# Fitting a minibinder to the helices of a sigma-70 factor

How do you cover an oily protein surface without stranding the charged groups scattered across it? This site poses that problem by mixing leucines and phenylalanines with lysines and arginine. The target is an RNA polymerase sigma-70 factor from Bacteroidota, and the binder has 67 residues. Every structure and binding verdict here is computed, not measured.

Target sequence: MSYPSDAELLDLLKKDGRRAFDTIYRKYWEQLYLYAFRMSADRELAQNIIQDVFVGLWHKLDHLEITALDTYLFQAVKYQVFKHYRNQKFSREVLESQFEEFVVENPISAADSELSQSIFTFINQLPEKRKEIFLMNKLHDLSIEQIAVEMKISKQTVKNQLTSALKQLRLDLNDLMLLLLGLFFW

Starting binder: MKESEEKLKEMFKVFNVLFRILGPDLDYETKRKFHEILIDAEYSGDAFTFLQFFDGFFDYLEKKIEE

Each mutant is compared with the baseline, the best design so far. Its replacements carry forward only if predicted binding improves.

## The contact faces of binder helices 1 and 3

Does M11Y with F58K bind less well than the baseline?

Result: Yes, far less well in the prediction. Binder M11 originally rests against target M177, L180 and L181, and binder F58 against target R170 and L173. The mutant cannot be placed reliably, so its contacts are unknown, and either replacement could be responsible.

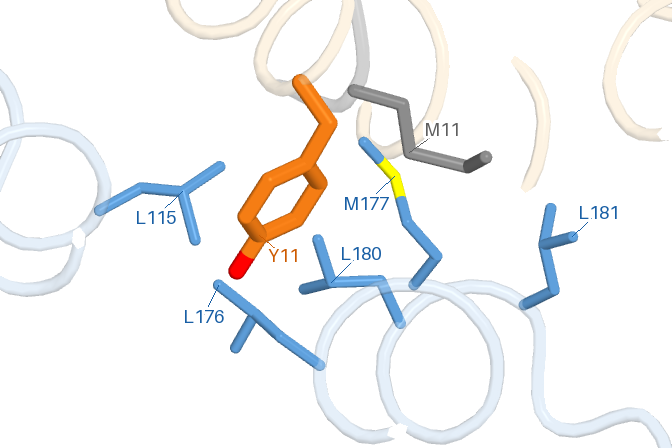
M11Y overlaid on the earlier pose, with the old side chain gray, the new one orange, and target residues including M177, L180 and L181 blue. Here and below, any dashes link polar atoms that lie close in one sampled model; the description keeps to bonds found in a majority of the models.

How does binding shift, if at all, with E10D and L51F?

Result: Predicted binding holds steady. Binder position 10 trades a hydrogen bond to target S113 for contact with L115. The new ring at 51 keeps target L178 and L181 and adds M177, without net benefit for the pair.

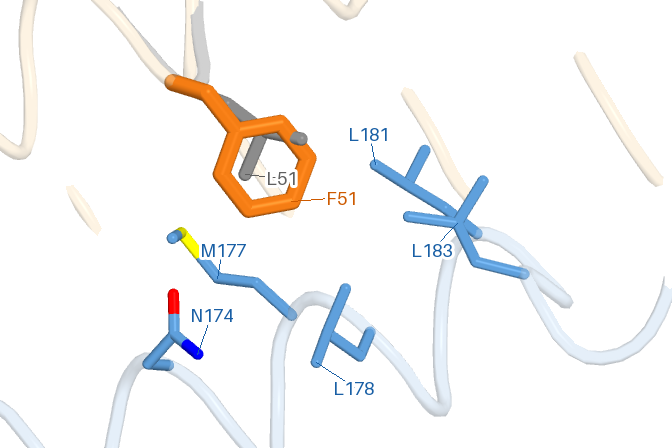
L51F beside target M177, L178 and L181.

Would N16E with L51K bind better or worse?

Result: Better, by prediction, and both carry forward. Binder position 16 gives up its faint contact with the target, while K51 exchanges packing against target L178 and L181 for a hydrogen bond to N174. Lysine's polar tip may suit this spot, though N16E could also contribute.

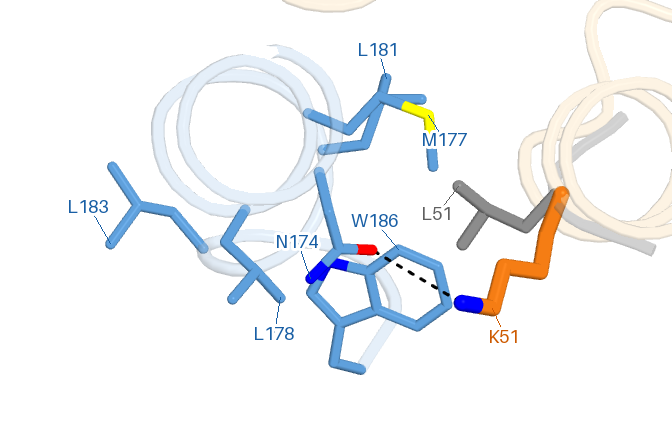
L51K with target N174, L178 and L181.

Is L8K with L22V a downgrade?

Result: Yes, a predicted downgrade. Binder position 8 has no lasting contact either way. Binder L22 spans target F134, K138 and L166, whereas the shorter valine reaches only F134, a plausible source of the loss.

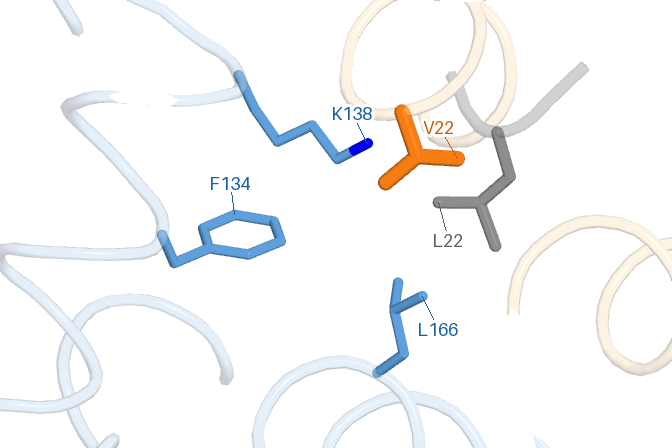
L22V facing target F134, K138 and L166.

Does V14F weaken binding?

Result: No, it is expected to bind just as well. Valine touches target L115, S116 and I119, while phenylalanine keeps L115 and turns to L173, L176, M177 and L180. Binder L22 meanwhile loses target L166, so gains and losses may cancel.

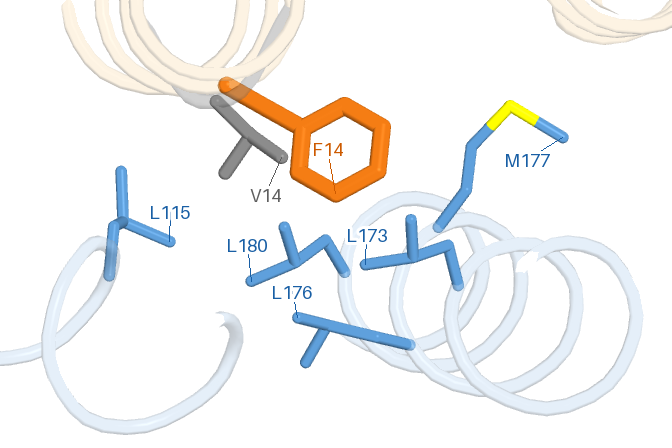
V14F near target L115, L173 and M177, with the old binder overlaid on the new pose.

Which way, if any, does K51F move binding?

Result: Downward, in the model. The hydrogen bond to target N174 gives way to packing against M177, L178, L181 and L183. This lone replacement suggests that lysine's polarity is worth more here than added oily contact.

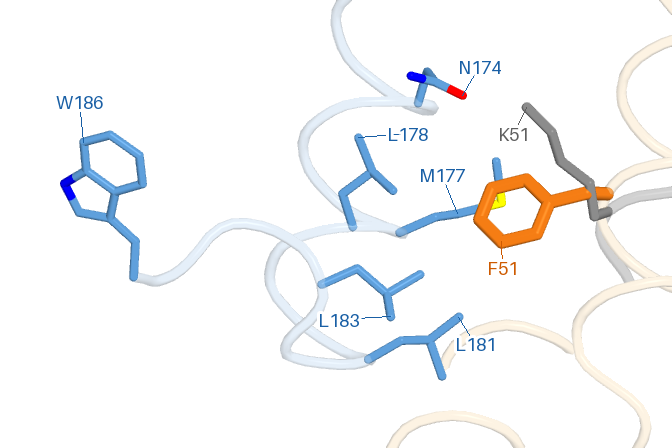
K51F among target N174, M177, L178 and L181.

## Binder helix 1 and the surface around target R170

Would S4M with D55N fare better or worse than the baseline?

Result: Better, as computed, making this the new baseline. Serine only grazes target F184, whereas methionine lies against F185. Binder position 55 swaps its salt bridge with target R170 for a hydrogen bond. Elsewhere, binder K7 gains a hydrogen bond to the target L180 backbone and binder M11 meets target W186, although binder K51 releases target N174. Neither replacement can take sole credit.

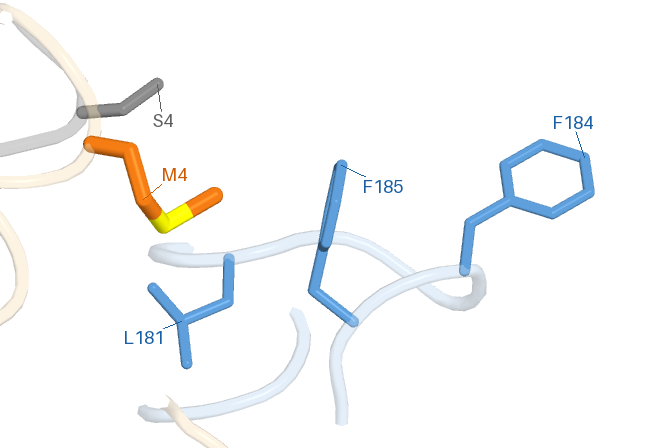
S4M beside target L181, F184 and F185.

Should E3L count as a step down?

Result: No, the prediction is a sideways move. Neither glutamate nor leucine makes steady contact with the target, which probably explains the indifference.

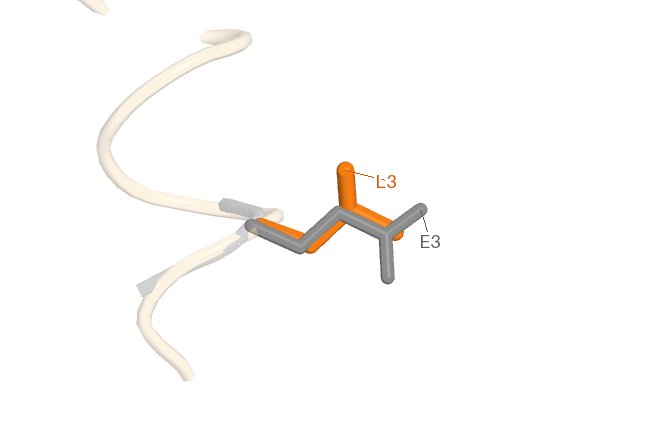
E3L, with no target residue close enough to draw.

Does F15V bind less well than the baseline?

Result: Yes, predicted binding is far weaker. The phenylalanine ring lies against target M177 and W186, while valine finds no steady partner. Binder V14 and V17 also lose contacts, suggesting that the ring helps seat this stretch of helix.

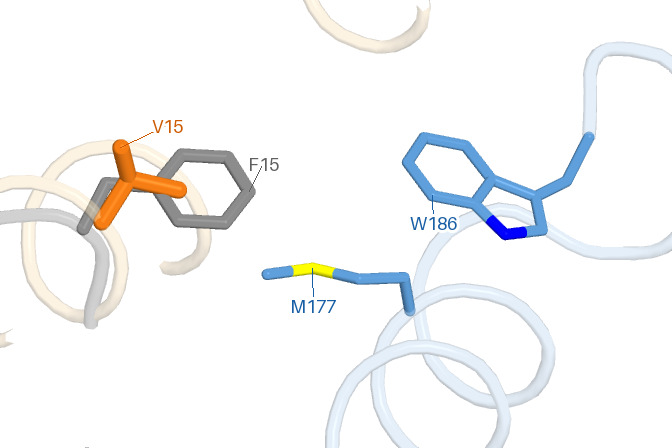
F15V with target M177 and W186.

What happens to binding with L8A?

Result: Essentially nothing, by prediction. Leucine only brushes target L181, so alanine seems to sacrifice little. The pose shifts, with binder I21 gaining target F134 and binder V14 losing target S116.

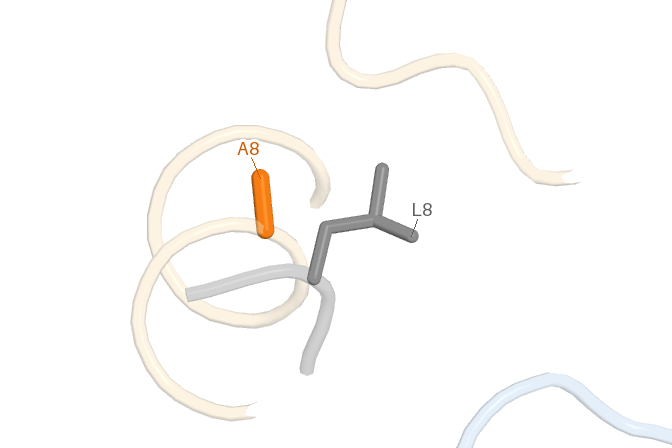
L8A, with the old binder overlaid on the new pose and no target residue near enough to draw.

Is F58Y better or worse at binding?

Result: Far worse, in the model. Binder F58 nestles against target L166, R170 and L173, and the mutant has no trustworthy pose. Tyrosine adds only a hydroxyl, so crowding or burial of that polar group is a likely cause.

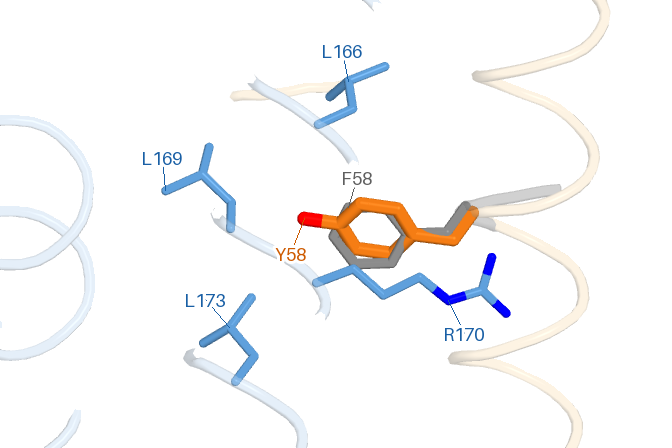
F58Y with target L166, L169, R170 and L173.

## Around target L181 and L115

Is F12S with A47L a downgrade?

Result: Yes, computed binding falls. Binder position 12 has no steady target contact either way. Leucine at 47 presses against target L181 and F185, which alanine only skims, but binder F15 loses target M177. Leucine may be too bulky, or F12S may unsettle the binder itself.

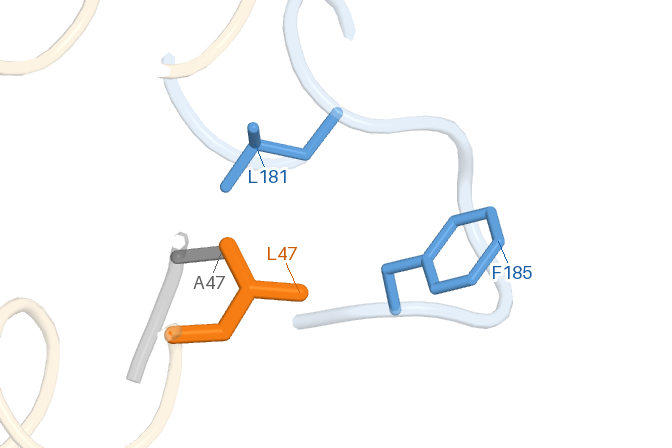
A47L beside target L181 and F185.

Does V14F with I65V bind less well?

Result: Yes, it is predicted to. The ring at 14 again reaches target L173 and its neighbors, while valine at 65 keeps target K159 and L162 but loses L166. The pose shifts, and binder M4 and K7 shed contacts. Suspicion falls on I65V, but V14F was neutral only on an earlier baseline.

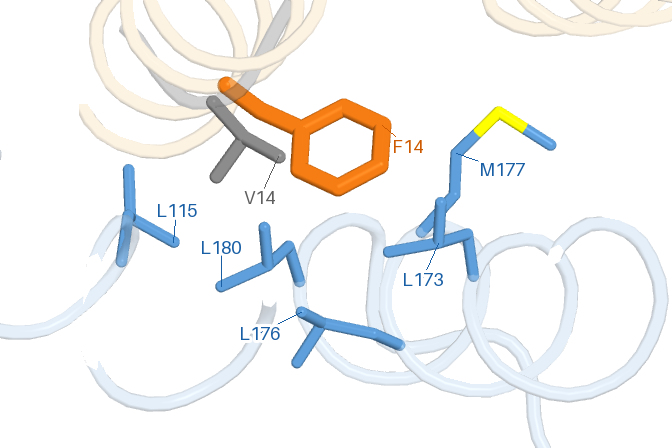
V14F near target L115, L173 and L180, with the old binder overlaid on the new pose.

How does binding respond to V14F with F50L?

Result: It drops in the prediction. Binder position 14 trades target S116 for L173 and L176, and position 50 loses its glancing contact with target W186. The hydrogen bond from binder E10 to target S113 also disappears. The two replacements' effects cannot be separated.

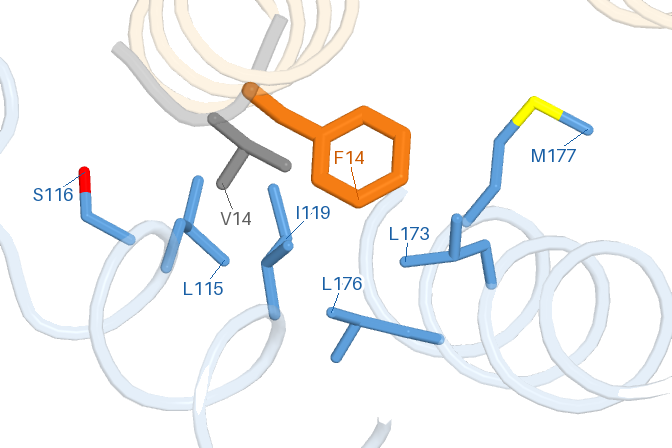
V14F among target L115, I119, L173 and L176.

Would V14Y with L22W bind better or worse?

Result: Far worse, as modelled. Tyrosine meets target L115, I119 and L173 but not S116, and tryptophan keeps leucine's partners. Binder K7 and E10 lose their hydrogen bonds, perhaps because of the added bulk, though the contacts do not fully explain so large a drop.

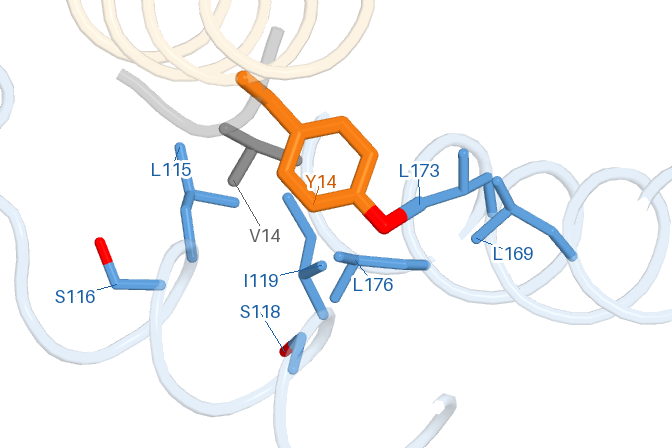
V14Y among target L115, I119 and L173.

## The target's C-terminal tip and the region around N106

Should K13W with F54N be considered a step down?

Result: Yes, predicted binding declines. Binder position 13 moves from target S113 to I108. Binder F54 covers target R170, L173, N174 and W186, whereas asparagine touches M177 and hydrogen-bonds to N174 and the R170 backbone. Those bonds may not repay the lost ring, although K13W could share the blame.

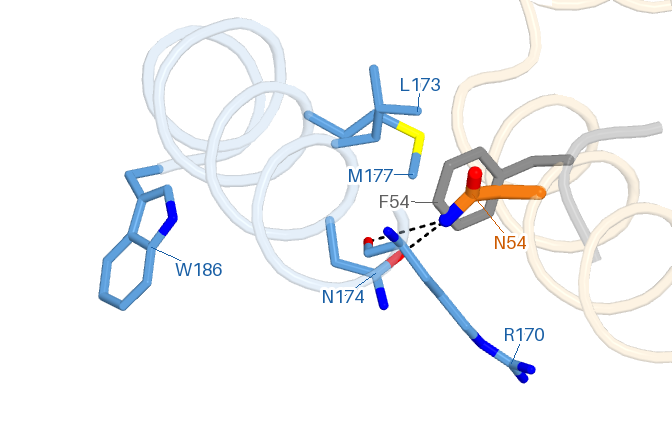
F54N with target R170, L173, N174 and W186.

Does A47V bind less well than the baseline?

Result: No, it is predicted to bind better, and it is kept. Valine turns alanine's marginal contacts with target L181 and W186 into packing, and binder V17 gains target A110. A small branched side chain appears to fill spare room.

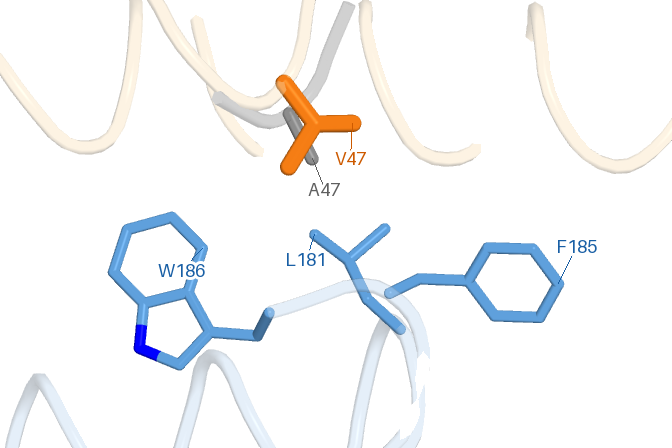
A47V beside target L181, F185 and W186.

Does binding shift with R20K?

Result: Not appreciably, in the prediction, so arginine stays. It only brushes target N106 and S109, while lysine contacts F99 and I108 and hydrogen-bonds to the N106 backbone. Binder V17 loses target A110, which may offset those gains.

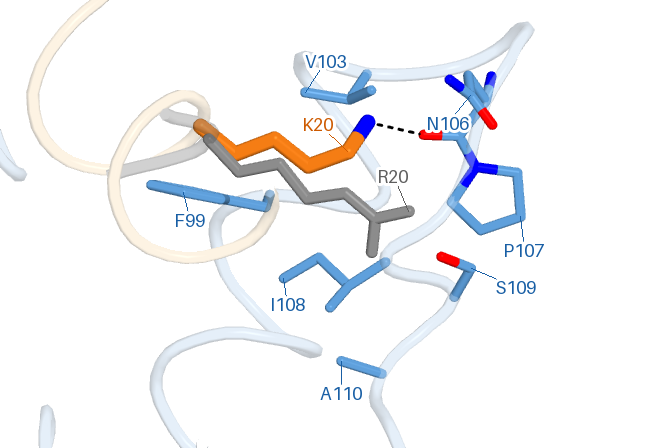
R20K near target F99, N106 and I108.

## The whole interface

The best design is the A47V mutant, which also carries S4M, N16E, L51K and D55N. It is predicted to bind far better than the start, with a confidently modelled interface.

Final binder: MKEMEEKLKEMFKVFEVLFRILGPDLDYETKRKFHEILIDAEYSGDVFTFKQFFNGFFDYLEKKIEE

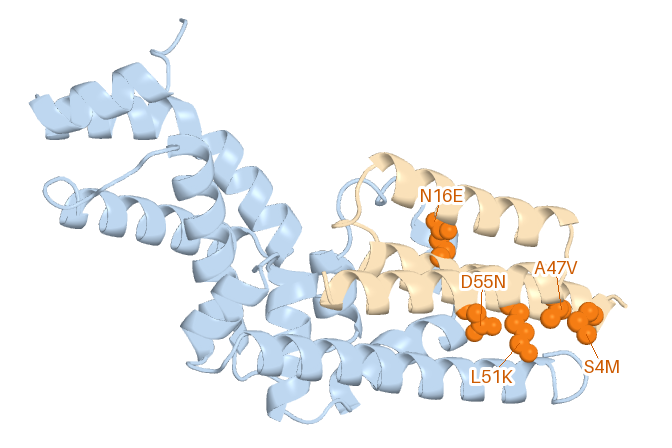
The final complex, with the target pale blue, the binder pale orange, and side chains that differ from the start as orange spheres.

The predictions favor a closely fitted hydrophobic face on binder helices 1 and 3. The clearest cases are F15, against target M177 and W186, and F58, against target L166, R170 and L173. Paired replacements suggest, less firmly, keeping binder M11, L22, F54 and I65. Valine is preferred to alanine at 47, and lysine to phenylalanine at 51, where it ends up hydrogen-bonded to the target W186 backbone.

Around that face, binder D25 forms a salt bridge with target K138, and binder N55, D59 and E62 offer polar partners to target R170. Binder M4 and N55 are supported only as a pair.

The predictions argue against shrinking binder F15, adding a hydroxyl to F58, or enlarging positions 14 and 22 together. Extra contact is no guarantee, since rings at 14 and 51 touch more of the target without improving predicted binding.